Target, a transposase from Bacillaceae, possibly one domain of it: MVNYRKILELYLEEVSQRTISSSTGHSRNTVSDVVQRAKKLGVESLNDTMTNPWLEAFLFPEKQAVEKGYFPIDWERVHKELQKKNVTLSLLHHEYSTEAREGGKIPYAYRTFCENYGKYAKKYKLTMPIRRKPGEVMEVDWAGTYIED
Starting binder, a 93-residue minibinder: QLVDLLELDMDAGPEYQIEQLEQLAAELIRIAEEIGDEDIPFSYRNFLALGNFDELNAEQLRNIFRMLRSKRIKLLEERRERESGAADSDEDQ

Predicted complex (target, then binder):
Amino acid sequence: MVNYRKILELYLEEVSQRTISSSTGHSRNTVSDVVQRAKKLGVESLNDTMTNPWLEAFLFPEKQAVEKGYFPIDWERVHKELQKKNVTLSLLHHEYSTEAREGGKIPYAYRTFCENYGKYAKKYKLTMPIRRKPGEVMEVDWAGTYIED
Amino acid sequence: QLVDLLELDMDAGPEYQIEQLEQLAAELIRIAEEIGDEDIPFSYRNFLALGNFDELNAEQLRNIFRMLRSKRIKLLEERRERESGAADSDEDQ
Repeated sequence: MVNYRKILELYLEEVSQRTISSSTGHSRNTVSDVVQRAKKLGVESLNDTMTNPWLEAFLFPEKQAVEKGYFPIDWERVHKELQKKNVTLSLLHHEYSTEAREGGKIPYAYRTFCENYGKYAKKYKLTMPIRRKPGEVMEVDWAGTYIED
Repeated sequence: QLVDLLELDMDAGPEYQIEQLEQLAAELIRIAEEIGDEDIPFSYRNFLALGNFDELNAEQLRNIFRMLRSKRIKLLEERRERESGAADSDEDQ
């Protein structure tokens, strides 16, 4: 496990990231990732709650899911495939789930897959090829409302 | 509002303290989404789902609450700055 606590202790003591890397034995990229995530998520000081497991769960929640055996989703690929004719989220989820099981991983459920694709698409202001039902106002729901009906 | 709290109620029972914490985190998510930040909502939603709050004592919950409160202040400042400098969030009108 990365020593998140030590990295952040040294960072908050104003030790350079290069020195943190050599002192902890973690790569410079690892140190930079931890520091940038901590700054982004509001970890500005350390307290007794912030153990290494706590920091991992807070700073890198997707990594915790992978450690629990969930198969990560390649959202860029999902988006590219959706641009092709006759490709649906249902088809892509099926292919994703098959790949996960062949690798001995746990696939995300279809609902979760669609919700997270909707978040991805909203982030990049992507226009989905699938129209919302007439009369719907669906900032979040259109991400979960797909063409299967 | 449900998250008008300035400090965690240290004399309350743990269930109420967890509710206070969760309401503050949910407010942070809403504010971050309004300003177009996606890292905070993703991480905080996972934190709410996987945080194991029922394993934490009151002091630990207080520490997390203080961290979230401090972040709320910064997000509100960022939202105000975006409203003064960029009205394009209303472009859909």

The site on the target combines a positively charged stretch (Arg37, Lys39, Lys40), an apolar patch (Leu41, Trp54, Phe58, Pro61) and a mostly polar loop running from Gly42 to Met50. Lys119, Lys122 and Lys123 add more positive charge at the edge. The starting binder meets this surface with its second and third helices and the loop before the second. Every structure and every binding effect described here is a computed estimate, not a measurement, and only experiments could confirm it.

The first candidate carries D39P and S70G. In the parent, binder Asp39, on helix 2, forms a salt bridge with target Arg37, while binder Ser70, on helix 3, makes only slight contact with target Glu44. What happens to binding?

Prediction: the pair is expected to hurt, and the parent stays. The candidate has no reliably modelled pose, so its new contacts cannot be read. A likely factor is that proline fits poorly within a helix, though the two mutations are not separated.

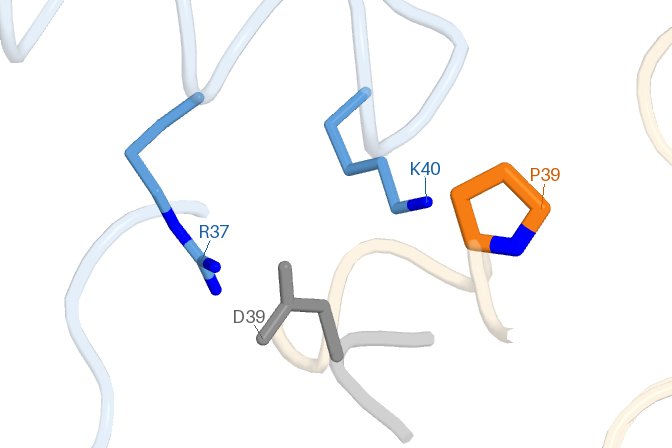
D39P, in orange, laid onto the earlier design's pose over the old side chain in gray, with target Arg37 and Lys40 in blue. Throughout, dashed lines are the polar contacts of just the one model drawn; only those that persist from model to model count as bonds in the text.

Now take I64Y with K74R, both on helix 3. Binder Ile64 packs against target Thr49 and Trp54; binder Lys74 pairs with the acidic Glu44. Does the new pair improve on the parent?

Prediction: it ranks higher, and both mutations carry forward. Tyr64 hydrogen-bonds to target Thr49 and packs on Met50 and Trp54, whereas Arg74 holds no steady contact. Tyrosine offers both a ring and a polar group, which probably suits this mixed spot, but the arginine's share is unknown.

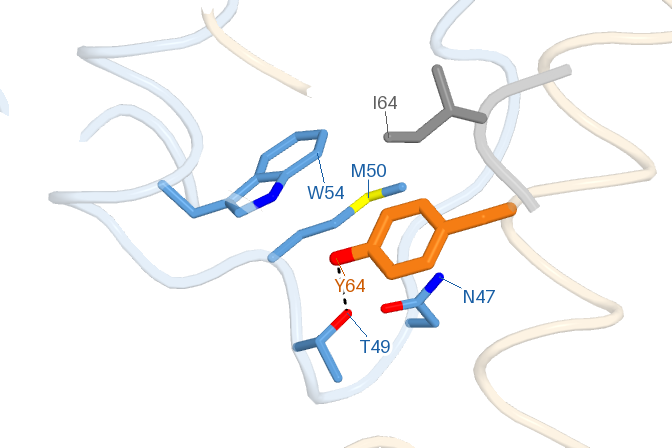
I64Y beside target Asn47, Thr49, Met50 and Trp54.

The next candidate combines F47Y and M67S. Binder Phe47, on helix 2, lies against target Trp54 and Phe58, and binder Met67, on helix 3, covers target Gly42 and Val43. Can these places accept more polar side chains?

Prediction: the modelled interaction gets much weaker, so the parent is kept. No trustworthy pose emerges to show new contacts. Both mutations add polarity where the parent has apolar contact, a plausible cause, but the damage cannot be divided between them.

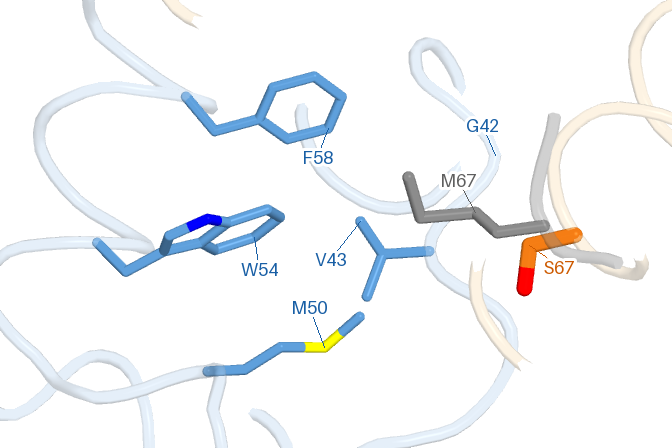
M67S laid onto the earlier design's pose, with target Gly42, Val43, Met50, Trp54 and Phe58.

Position 39 returns in D39L, joined by S70R. Binder Asp39 now forms salt bridges with target Arg37, Lys40 and Lys123, and Ser70 still has only a slight contact with Glu44. What does exchanging charge for an apolar side chain at 39, and adding charge at 70, do?

Prediction: this candidate ranks far higher and becomes the parent. The pose shifts. Leu39 packs on target Arg37, Lys40, Leu41 and Pro61, and Arg70 both packs on Glu44 and forms a salt bridge with it; binder Ser43 loses its hydrogen bond to Arg37. Apolar packing at 39 and opposite charges at 70 may both contribute.

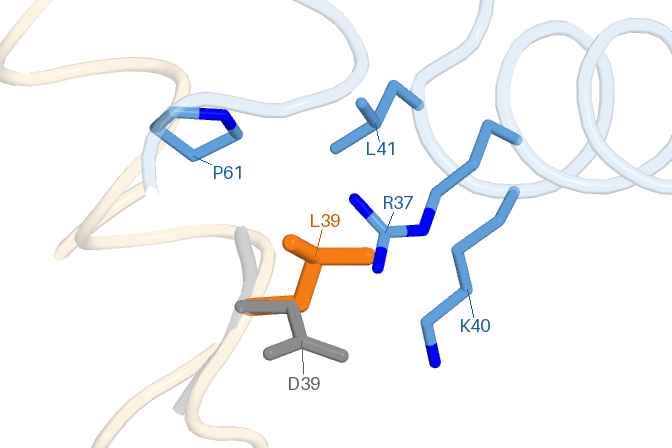
D39L, with the old binder laid onto the new pose, near target Arg37, Lys40, Leu41 and Pro61.

Consider F47I with R74G. Binder Phe47 packs on target Trp54 and Phe58, and Arg74 now has a salt bridge with Glu44. How does the candidate compare?

Prediction: it is predicted to be harmful, and neither mutation is kept. Ile47 still touches Trp54 and Phe58, but Gly74 makes no steady contact. The pose also moves, costing Tyr64 its packing on Met50 and Met67 its packing on Gly42 and Val43. Isoleucine lacks the aromatic ring of phenylalanine, which may matter beside two target rings, though R74G could be equally to blame.

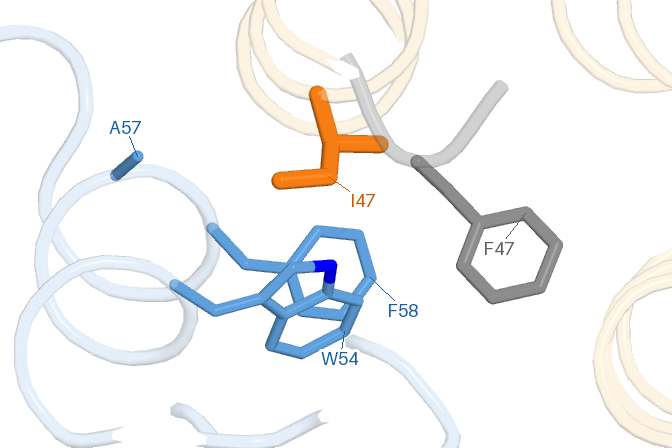
F47I beside target Trp54, Ala57 and Phe58.

A single mutation follows: L56F, in the loop between helices 2 and 3. Binder Leu56 packs on target Thr49. Is a larger apolar side chain tolerated?

Prediction: the candidate ranks far lower, and Leu56 stays. Its pose is too uncertain to give contacts. Since this mutation stands alone, the loss belongs to it; the phenylalanine may simply be too bulky here.

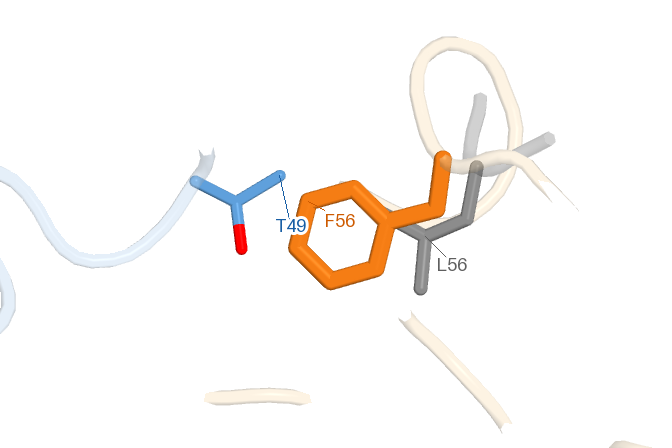
L56F laid onto the earlier design's pose, with target Thr49.

Next is K71A, again alone. Binder Lys71, on helix 3, hydrogen-bonds to the backbone of target Lys40 and packs on Leu41. What if most of this side chain is removed?

Prediction: the change is expected to help, and Ala71 joins the parent. Within a shifted pose, Ala71 still packs on Leu41, Tyr44 packs there too, Asn63 gains a hydrogen bond to Asn47, and Met67 packs on Trp54. Arg74 loses its salt bridge with Glu44. A small, uncharged residue may let the helix settle better against Leu41.

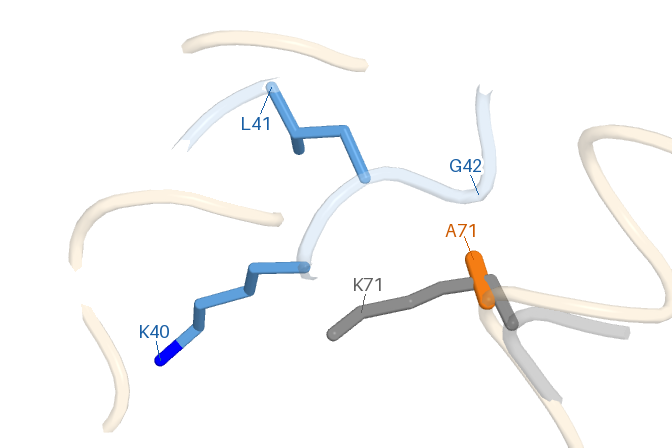
K71A, with the old binder laid onto the new pose, near target Lys40, Leu41 and Gly42.

The following candidate has L39P and N63H. Binder Leu39 packs on target Arg37, Lys40, Leu41 and Pro61. Binder Asn63, on helix 3, hydrogen-bonds to Ser45 and Asn47 and packs on Asn47. Are both replacements acceptable?

Prediction: together they are predicted to be very harmful, and the parent is unchanged. Pro39 is left with a hydrogen bond from its own backbone to Lys40, and His63 packs on Met50 instead of its former partners. New contacts with target Glu76 from binder Glu33 and Arg45 do not rescue the shifted pose. Proline's poor fit in a helix is again a likely factor, with the histidine's part unresolved.

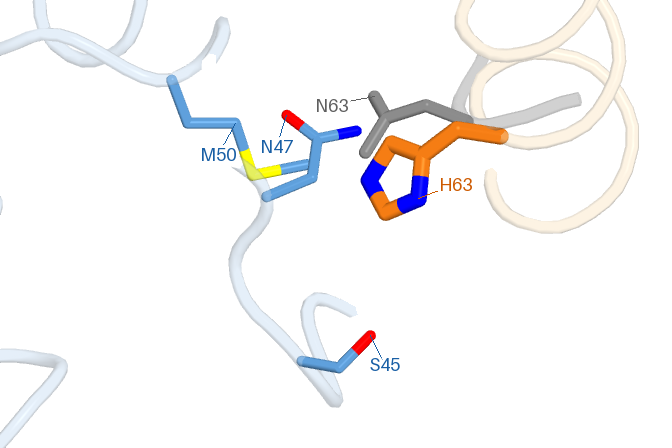
N63H, with the old binder laid onto the new pose, near target Ser45, Asn47 and Met50.

What does D37Y do by itself? Binder Asp37, in the loop just before helix 2, forms a salt bridge with target Lys40.

Prediction: the modelled interaction becomes far weaker, so Asp37 remains. Tyr37 finds no steady partner, and in the shifted pose nearby Leu39 loses its packing on Arg37, Lys40 and Leu41. Tyrosine has no negative charge to offer the lysine, which probably explains part of the loss.

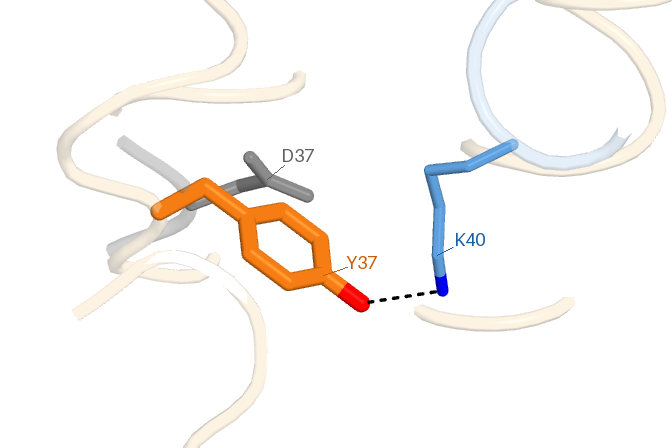
D37Y, with the old binder laid onto the new pose, near target Lys40.

Another candidate keeps the charge at that position with D37E, and adds Q60L on helix 3. Asp37 pairs with Lys40, while binder Gln60 packs on target Asn47 and Thr49 and hydrogen-bonds to Asp48. Does this combination hold up?

Prediction: it ranks far below the parent and is dropped. The contacts are not reliably modelled. Leucine cannot replace glutamine's hydrogen bond, a possible reason, but the longer acid at 37 may also contribute.

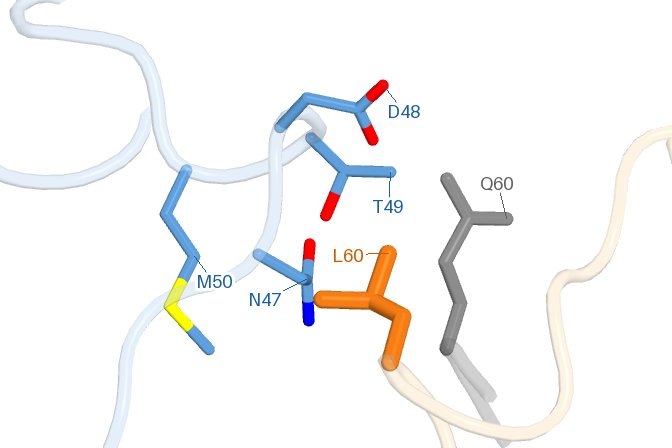
Q60L laid onto the earlier design's pose, with target Asn47, Asp48, Thr49 and Met50.

Now G36L and E38D are tried together, on either side of Asp37. Neither binder Gly36, in the loop, nor binder Glu38, at the start of helix 2, has a steady target contact. Does changing them matter?

Prediction: the pair is expected to hurt badly, and it is not adopted. The parent's contacts do not explain why, and the candidate's pose is unreliable. Leucine is much bulkier than glycine and may disturb the loop.

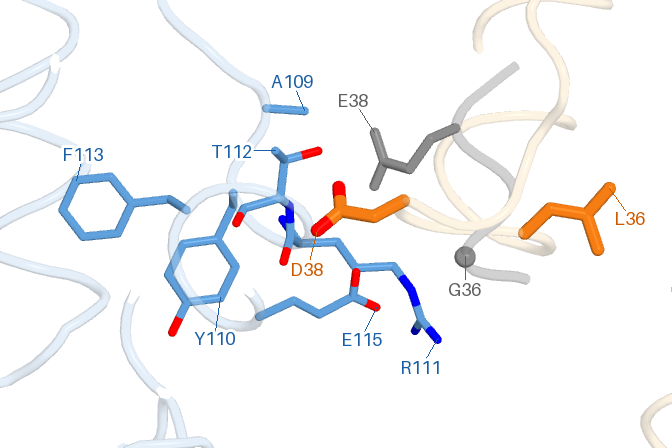
E38D and G36L laid onto the earlier design's pose, with target Ala109, Tyr110, Arg111, Thr112, Phe113 and Glu115.

With E38L and I40E, the same end of helix 2 changes differently. Glu38 has no steady contact, and binder Ile40 packs on target Lys40. What follows from adding an apolar residue at 38 and an acid at 40?

Prediction: a much lower rank, leaving the parent in place. Leu38 gains packing on target Lys119 and Tyr120, and Glu40 still packs on Lys40, but the pose shifts and Leu39 loses Lys40, Leu41 and Pro61. Losing that apolar packing may outweigh the gain; the two mutations remain unseparated.

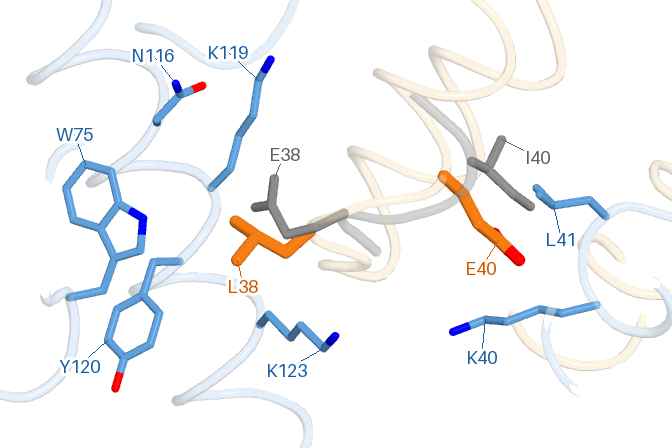
E38L and I40E, with the old binder laid onto the new pose, near target Lys40, Leu41, Trp75, Asn116, Lys119, Tyr120 and Lys123.

Consider F42M with R82L. Binder Phe42, on helix 2, packs on target Pro61 and Glu62; binder Arg82, far along helix 3, touches nothing steadily. Is there anything to gain?

Prediction: the candidate is predicted to be helpful, and both mutations enter the parent. Yet Met42 packs on the same two residues, and Leu82 also lacks a steady contact. The contacts therefore do not explain the gain; they show only that methionine, also apolar, can cover the same place.

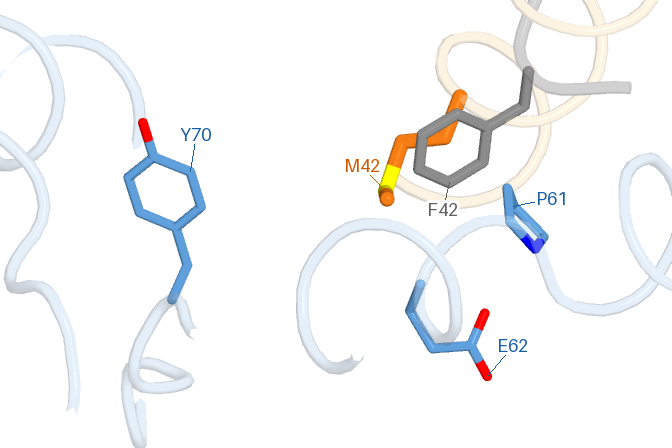
F42M beside target Pro61, Glu62 and Tyr70.

L39E tests position 39 alone. Binder Leu39 packs on target Arg37, Leu41 and Pro61. Would an acid do better so close to basic residues?

Prediction: no, the candidate ranks lower and Leu39 stays. Glu39 does form a salt bridge with Lys40, but the leucine's packing disappears, as does Met67's packing on Trp54. One charge pair probably does not repay the lost apolar contact.

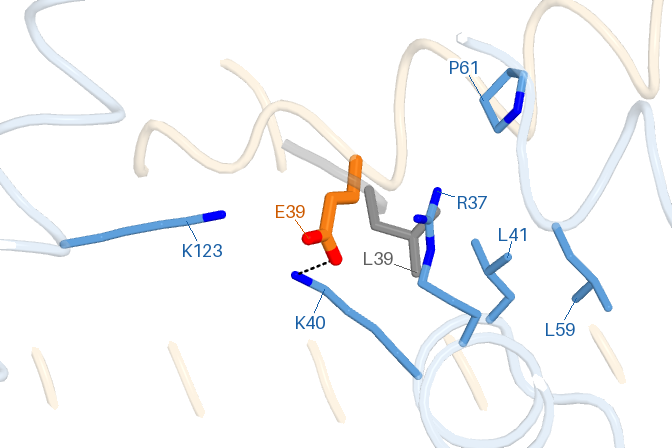
L39E near target Arg37, Lys40, Leu41, Leu59, Pro61 and Lys123.

What of N63Q with A86S? Binder Asn63 hydrogen-bonds to target Ser45 and Asn47 and packs on Asn47. Binder Ala86, near the end of helix 3, has no steady contact.

Prediction: the pair looks harmless but brings no clear gain, so the parent is retained. Gln63 keeps Asn47 but loses Ser45; Ser86 hydrogen-bonds to the backbone of target Leu126 and packs on Thr127. Met67 loses Trp54. Glutamine carries the same polar group as asparagine, which may be why little changes.

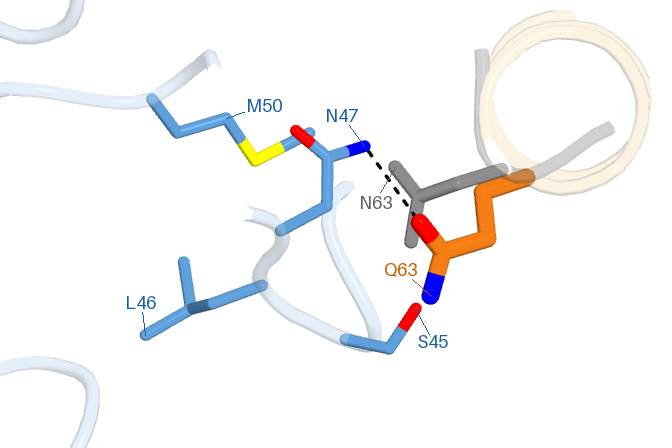
N63Q beside target Ser45, Leu46, Asn47 and Met50.

Finally, L39E is combined with Q60H. Leu39 packs as before on Arg37, Leu41 and Pro61, and Gln60 packs on target Asn47 and Thr49. Can a histidine at 60 offset the acid at 39?

Prediction: it does not; the modelled interaction is much weaker, and the parent stands. Glu39 again pairs with Lys40, and His60 keeps both packing contacts while adding a hydrogen bond to Asp48, but the pose shifts. L39E alone costs less, so the histidine probably adds harm, for reasons its contacts do not show.

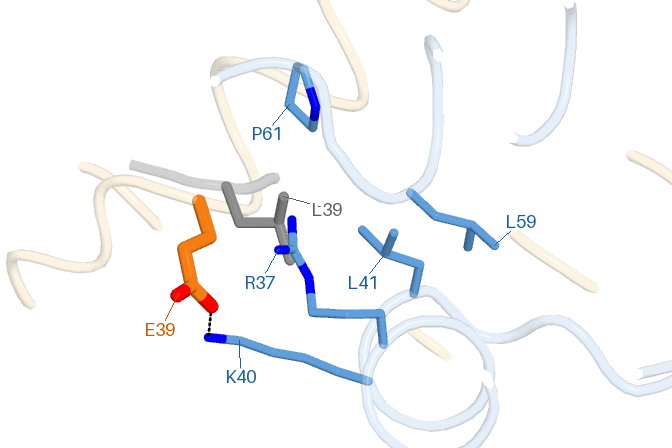
L39E near target Arg37, Lys40, Leu41, Leu59 and Pro61.

The best design is therefore the parent that holds I64Y, K74R, D39L, S70R, K71A, F42M and R82L, predicted to rank far above the start: QLVDLLELDMDAGPEYQIEQLEQLAAELIRIAEEIGDELIPMSYRNFLALGNFDELNAEQLRNYFRMLRRARIRLLEERRELESGAADSDEDQ

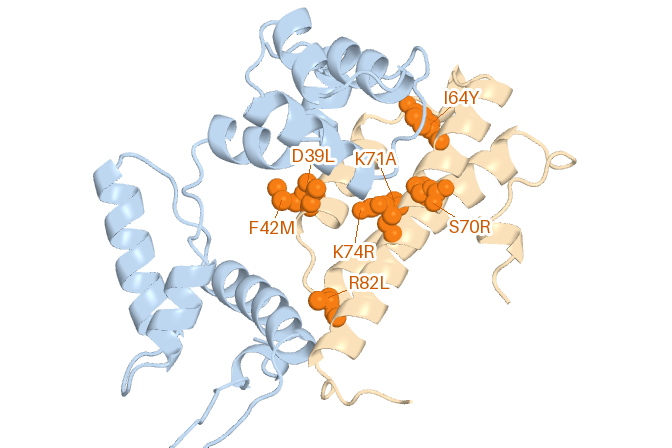
The whole final complex, with the target pale blue, the binder pale orange, and side chains that differ from the start shown as orange spheres.

What does this target want from a binder? The predictions favor an apolar center on helix 2: leucine at 39 against Leu41 and Pro61, an apolar residue at 42, and phenylalanine at 47 against Trp54 and Phe58. Proline at 39 fares badly in both pairings, and glutamate there loses even alone. Before the helix, aspartate at 37 should stay to pair with Lys40. Leucine at 56 should not grow into phenylalanine.

On helix 3, the favored pattern is glutamine at 60, asparagine at 63 (glutamine seems tolerated), tyrosine at 64, methionine at 67, arginine at 70 facing Glu44, and a small alanine at 71. The evidence is firmest for 37, 39, 56 and 71, where single mutations were tested. Elsewhere, mutations came in pairs, so those preferences remain tentative. Above all, the predictions warn against trading apolar packing for a lone charge pair, and against assuming that a residue without target contacts is free to change.